The target was a cyanovirin-N domain-containing protein. Its binding site was a face of β-strands and adjoining loops, where aromatic, small and acidic residues lay side by side.

Target sequence: MKVRNLAPLAAAIAPSLACLHSAGSVLFPSSGPVLQTAYIVDDGRSVCDSGRGHWVEGSQWRISCIGGYGMRIATDGVDVWYDTPHGSFRWQHTGGRSDSAFAWDNWKFC

Starting binder, a helical miniprotein of 78 residues: GPFRLSESDRRFLRRFFRSFLRSNPVERELFEDFVRNGLDPREYAERLKREEPEFADYHDLFAEVMEEEIEARRRAAA

Here is the predicted structure of the unmutated complex.
Amino acid sequence: MKVRNLAPLAAAIAPSLACLHSAGSVLFPSSGPVLQTAYIVDDGRSVCDSGRGHWVEGSQWRISCIGGYGMRIATDGVDVWYDTPHGSFRWQHTGGRSDSAFAWDNWKFC
Amino acid sequence: GPFRLSESDRRFLRRFFRSFLRSNPVERELFEDFVRNGLDPREYAERLKREEPEFADYHDLFAEVMEEEIEARRRAAA
């Protein structure tokens, strides 16, 4: 359980309250794409995390999120659909690609 | 058989693994737990390889980067 860490308040007055951090990776074995990790931290809160669960829905990975949030990623890791109580968003992950891997480490809406 | 990482895959993923361990809240917290509790990245990788043997190269590479980052933390504290 995380100990409350807001006693030092310098970060609490930062203007970027909608800043979102998305990170993860997909591998491409011959059997098809396999998600290794995917998560979103939104305003410092971990809201979606493939470690809590993920599964295939159609041609997308569905990532487990806390209540009121939703996250889907195209199977190649690029296109992202993110739903929150305050709106729905779509973007593309960037990070580059190697022979058999795609990874991203992106900040959005900052 | 196991999924093999090419040399270009390894160079690419190492860059992201370093970034994840240094600044991404989920992976950074894992890293800090390893530092705080003296945990062994190789033992962690062996557990993951038992669960996902196809991705052994990936898990070994992550552990290798974590060992490097732990050592870098120790040098910075000296």

All structures and outcomes described here were computed, and none was measured. Each variant was compared with the parent sequence, meaning the best design up to that point, and its mutations were kept only where stated. Residues belong to the binder unless marked as the target's.

The first variant, F3L/L13Y, changed a loop phenylalanine resting on target L27, F28, P29 and S100, and a first-helix leucine touching target A101. When it was modeled, the complex was strongly destabilized. No reliable binding arrangement emerged. Tyrosine may have been too bulky at position 13, though the mutations were not tested separately.

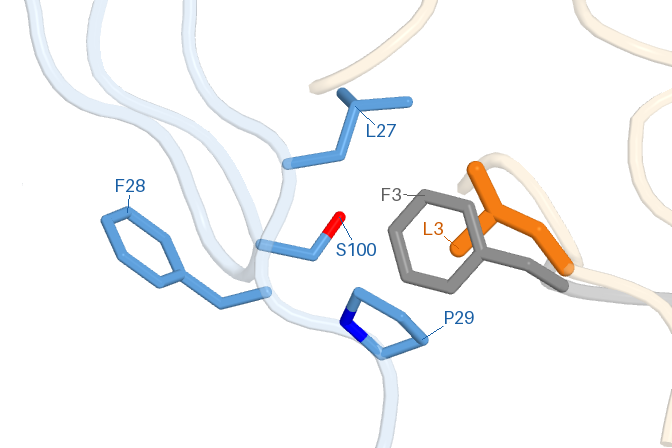
F3L beside target L27, F28, P29 and S100, with the old side chain gray, the new one orange and target residues blue. Only one of the repeated predictions is pictured each time, with dashes for its possible hydrogen bonds; the discussion ignores those that don't recur across predictions.

S8L/D9Q replaced two polar residues of the first helix. S8 hydrogen-bonded to target D99, and D9 to target S98 and the backbone of target D99 and S100. According to the prediction, this variant bound far worse than the parent sequence. Its placement was uncertain, suggesting that those bonds helped to position the helix.

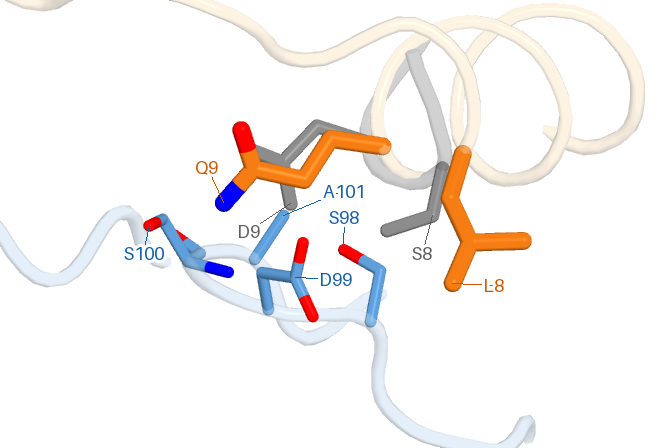
S8L/D9Q beside target S98, D99, S100 and A101.

N24R/E52Q altered two loop residues: N24 lay against target H21 and hydrogen-bonded to target Y39, while E52 grazed target Q36. The computed outcome was a binder likely looser than its parent. Q52 stayed peripheral and R24 found no lasting partner, so the long arginine probably fitted poorly where asparagine had sat.

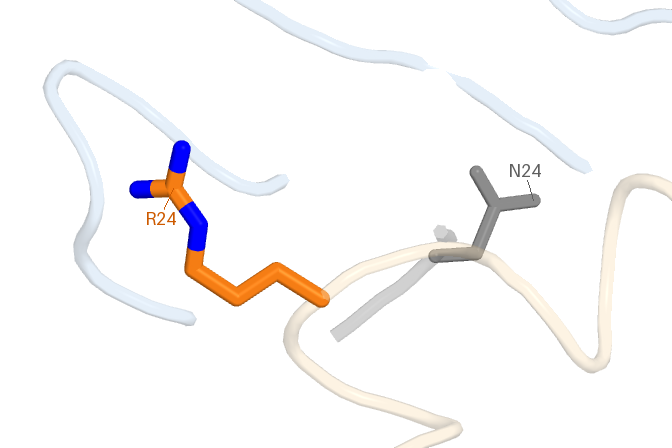
N24R, with no target residue near enough to be drawn.

D9E/E27S lengthened the aspartate bonded to the target's S98–S100 loop and shortened a second-helix glutamate lying on target Y39. The prediction flagged it as probably indistinguishable from the parent sequence, which was retained. The binder shifted: E9 bonded to target S98 and S100, S27 made no stable contact, and F16 reached target A23, G24 and S25. These gains may have offset losses such as the bond from S6 to target D99.

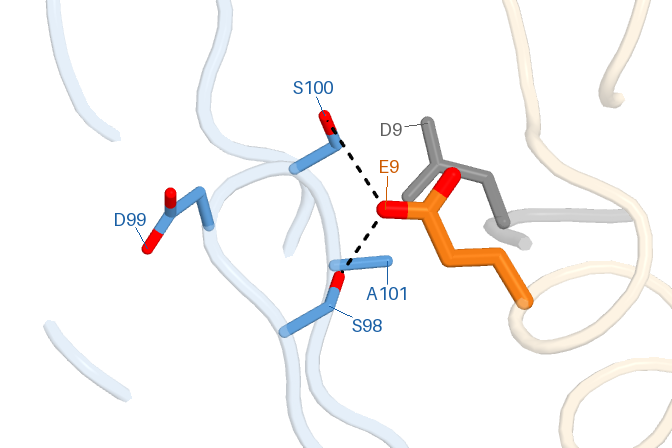
D9E among target S98, D99, S100 and A101.

D9N/N24H removed the charge from the loop-binding aspartate and replaced the asparagine bonded to target Y39. In the model, the complex was severely destabilized. No dependable pose remained. Asparagine may accept backbone hydrogen bonds less well than aspartate, but the histidine could also have been responsible.

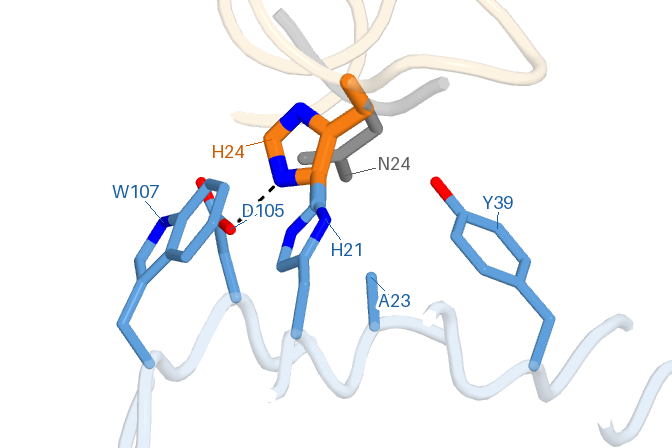
N24H near target H21, A23, Y39, D105 and W107.

F20R/E27M exchanged a first-helix phenylalanine lying on target D105 and the glutamate against target Y39. Predicted binding was far worse than the parent's. The binder moved, and both new side chains only skimmed the surface. Arginine evidently gained little from the nearby acidic target D105.

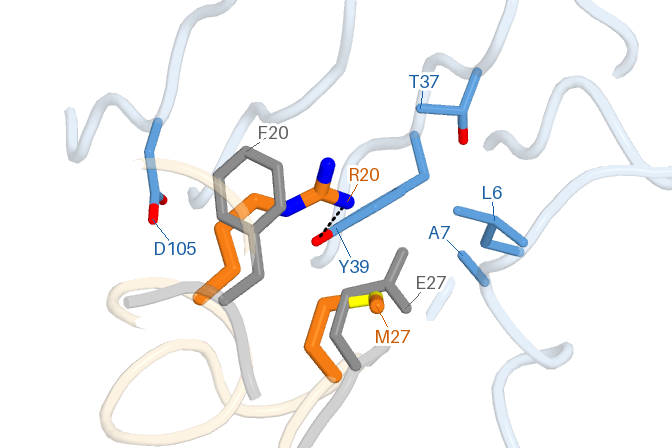
F20R/E27M with target T37, Y39 and D105.

F3L/E52S trimmed the phenylalanine on target L27, F28, P29 and S100, along with the glutamate grazing target Q36. The calculation indicated a likely tighter binder, which became the parent sequence. L3 kept all those partners except target F28, and S52 had no steady partner. E54 now met target P29, and D9 added a bond to target S100. The smaller residues may have let the binder settle better. This tolerance of L3 also implicated L13Y in the first variant.

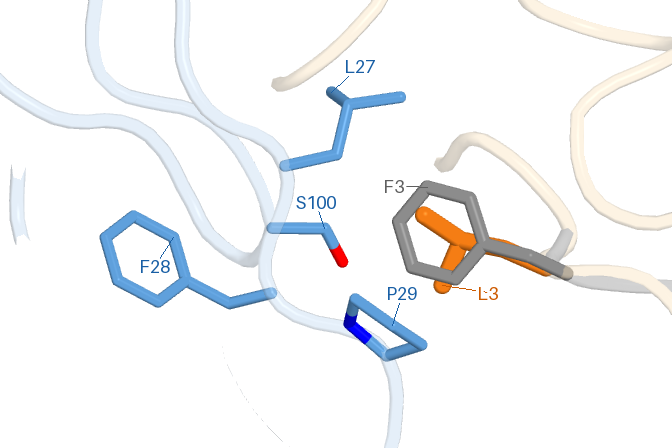
F3L against target L27, F28, P29 and S100.

F12L/S23M changed two first-helix residues: F12 covered target G95 to S98 and target A101 to A103, whereas S23 scarcely reached target H21. The model flagged the pair as probably tighter, and both mutations were carried forward. In a shifted pose, L12 kept every partner but target G95, M23 lay against target H21 and W107, and S8 gained bonds to target D99. Flexible methionine suits aromatic surfaces and plausibly helped, although its share was not isolated.

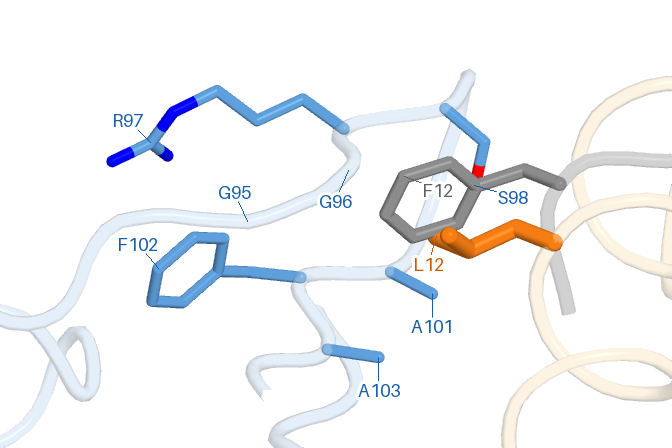
F12L beside target G95 to S98 and target A101 to A103.

S19A/M23A removed a first-helix hydroxyl bonded to target D105 and the methionine on target H21 and W107. When this was modeled, the complex was destabilized. Both alanines made only glancing contact, and L12 lost target F102 and A103. Methyl groups were presumably too short to span the gap.

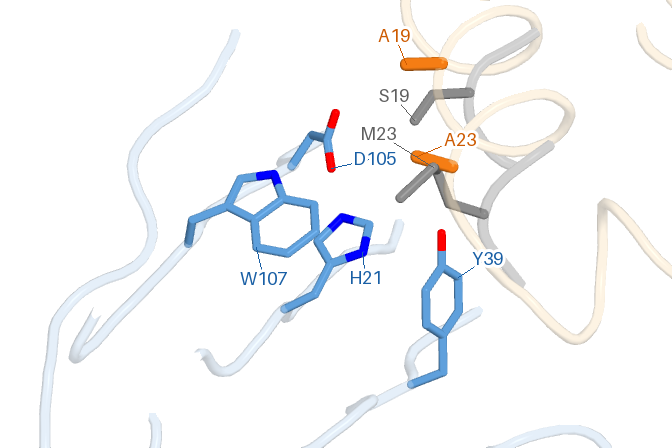
S19A/M23A near target H21, Y39, D105 and W107.

L12M/F16T replaced the leucine spanning the target's loop and strand, and the phenylalanine one turn along, which covered target A23, G24, S25, T37 and A103. The variant was predicted to bind worse than its parent. M12 lost target R97 and S98, and T16 retained only target A103. F20 moved onto target A23 and G24, apparently without making up for the missing ring.

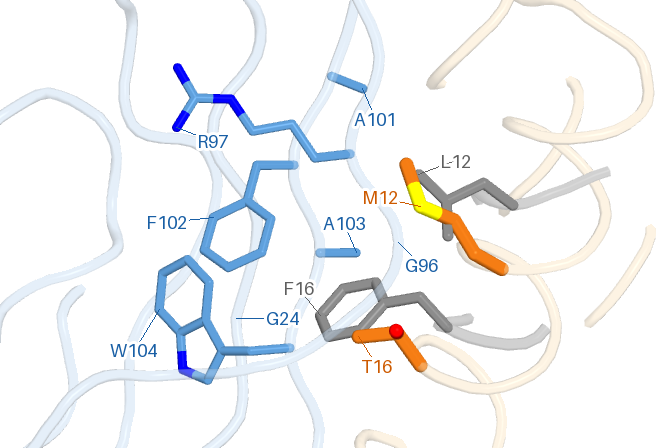
L12M/F16T with target G24, G96, R97 and A101 to W104.

L13V/Y58I altered the leucine on target A101 and a fourth-helix tyrosine that bonded to target S25 and leaned on target L27 and Q36. The computed result was a binder likely much looser than its parent. It could not be placed reliably. Isoleucine lacks tyrosine's hydroxyl and valine favors helices less than leucine, so either could have contributed.

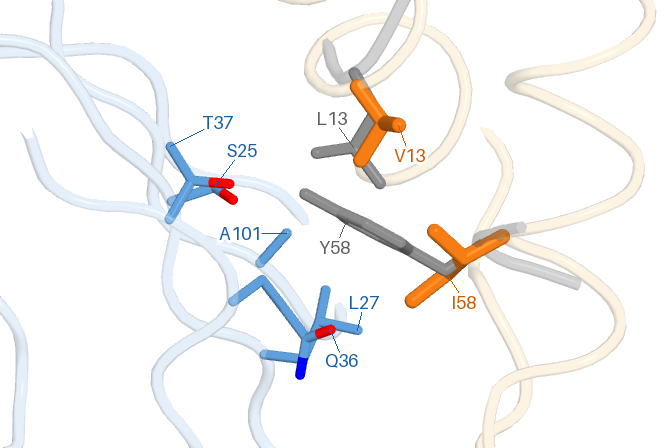
L13V/Y58I with target S25, L27, Q36, T37 and A101.

L3I/L13I swapped two leucines for their isomer, one on target L27, P29 and S100, the other on target A101. The prediction marked it as probably far looser. No convincing pose was found, hinting that branching near the backbone was poorly tolerated at one or both positions.

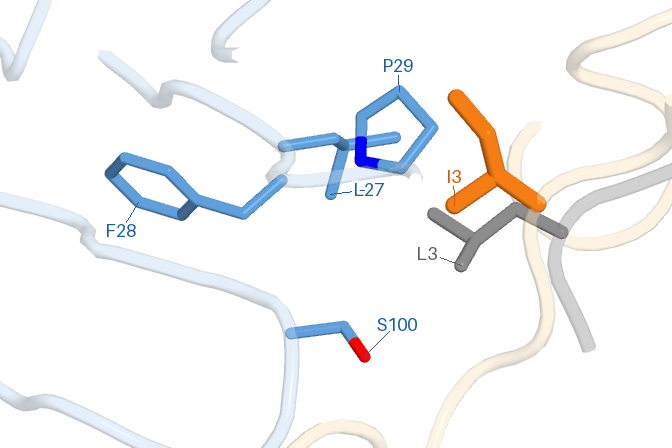
L3I beside target L27, F28, P29 and S100.

D9E/L12F enlarged the aspartate bonded to the target's S98–S100 loop and the leucine packed alongside it. On modeling, the complex was greatly destabilized, with no trustworthy pose. Both residues had been accommodated in earlier sequences, and the contacts did not explain the difference.

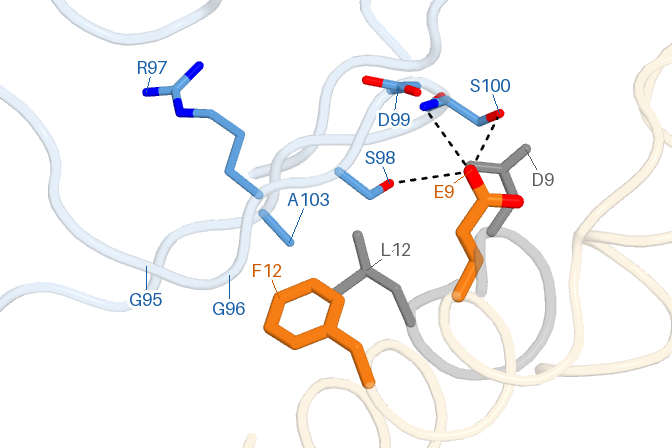
D9E/L12F with target G95 to S100 and target A103.

L3F/S8A restored phenylalanine where leucine touched target L27, P29 and S100, and removed the serine bonded to target D99. According to the prediction, binding was worse than the parent's. F3 regained target F28, but A8 only brushed the loop and L12 lost target F102 and A103. The extra ring contact seemingly did not repay these losses.

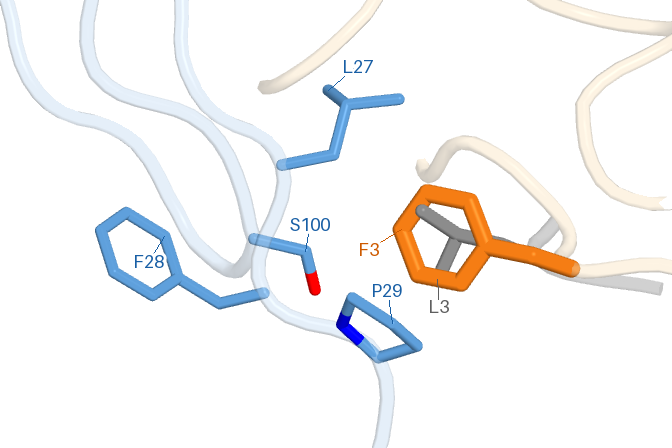
L3F against target L27, F28, P29 and S100.

D9M/Y58W replaced the hydrogen-bonding partners of the target's S98–S100 loop and of target S25. The calculation returned a binder likely far looser than its parent. Its position was unresolved. Methionine cannot reproduce a carboxylate's bonds, and tryptophan may have crowded the tyrosine's site.

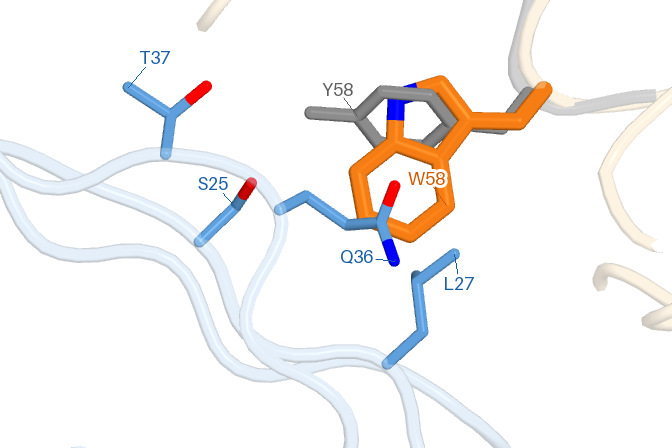
Y58W near target S25, L27, Q36 and T37.

F16T/N24F removed the ring centered over target G24 and introduced one at N24, which by then touched target Y39 and bonded to target D49. The model flagged it as probably much looser. F24 contacted target H21, A23, Y39 and V41 but lacked the hydrogen bond, while T16 again held only target A103. New packing at the edge apparently could not replace what was lost.

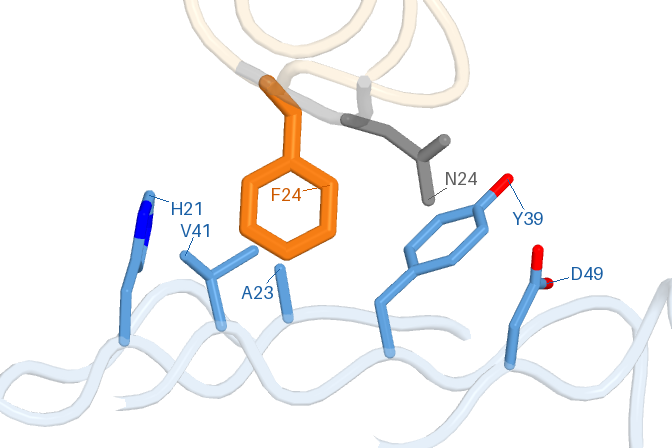
N24F among target H21, A23, Y39, V41 and D49.

S6N/D9G changed a loop serine bonded to target D99 and the aspartate gripping the same target loop. The modeled complex was sharply destabilized, and no clear binding mode appeared. Glycine probably both removed the side-chain bonds and loosened the helix.

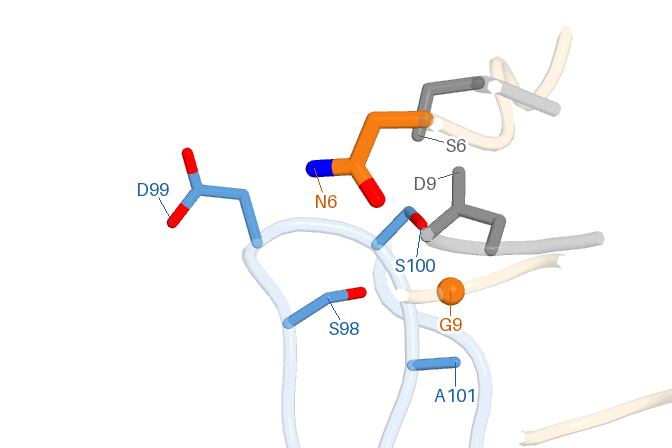
S6N/D9G beside target S98, D99, S100 and A101.

L3H/L12S put polar residues in place of the leucines on target L27 and P29 and around target A101. It was predicted to bind far worse than its parent. The binder had no well-defined position, consistent with a need for nonpolar packing at one or both sites.

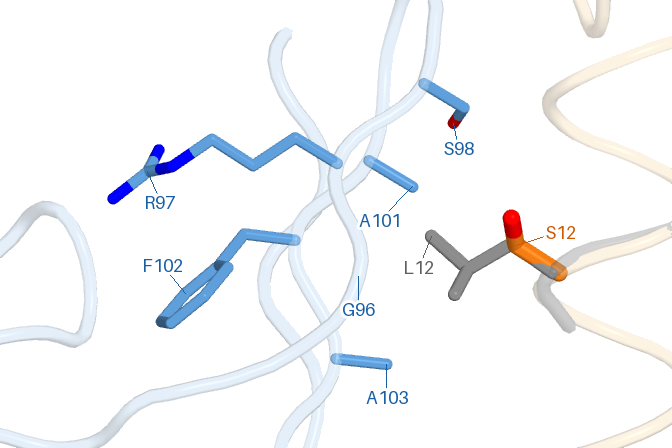
L12S beside target G96 to S98 and target A101 to A103.

L12W/Y58K enlarged the leucine lying between target G96 and A103 and replaced the tyrosine bonded to target S25. The computed outcome was a binder likely much looser than its parent. No credible pose emerged. Tryptophan may have been too large, and lysine a poor substitute for a ring against target L27.

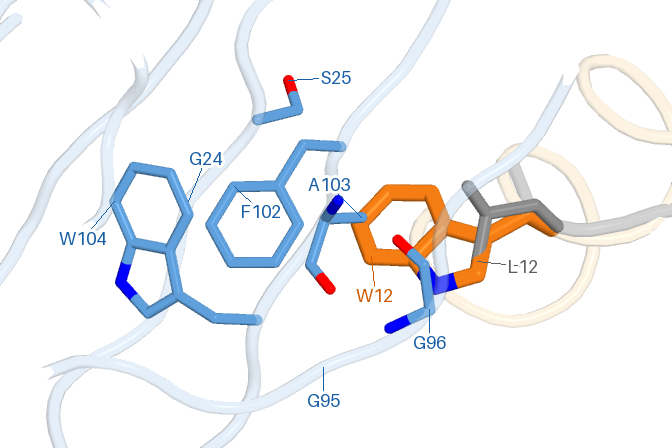
L12W near target G24, S25, G95, G96 and F102 to W104.

The best design was therefore the one produced by F12L/S23M. It carried F3L/F12L/S23M/E52S in all, and was predicted to bind far better than the starting sequence, with a confidently modeled interface.

Final sequence: GPLRLSESDRRLLRRFFRSFLRMNPVERELFEDFVRNGLDPREYAERLKRESPEFADYHDLFAEVMEEEIEARRRAAA

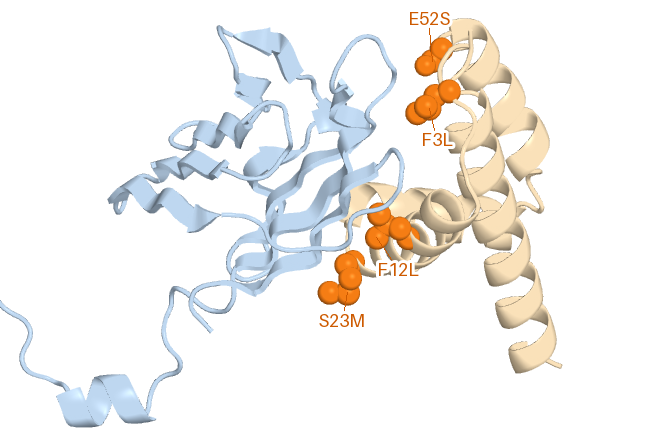
The final complex, with the target pale blue, the binder pale orange and the side chains that differ from the start as orange spheres.

Against this target, the predictions favored a helix with a polar anchor followed by a nonpolar face. The anchor comprised serines at 6 and 8 and aspartate at 9, bonded to the target's S98–S100 loop despite the like charge of target D99. The face used leucines at 12 and 13, phenylalanines at 16 and 20 over the strands, and methionine at 23 against target H21 and W107. Around it, the models favored leucine at 3 and retained F55 on target L27 and P29, with hydrogen bonds from S19, N24 and Y58.

The predictions disfavored neutral replacements for D9, substitutions at L13 or Y58, loss of the rings at 16 and 20, bulky residues at 24, and a very large or small polar residue at 12. Because mutations came in pairs, each of these single-position preferences remained an inference.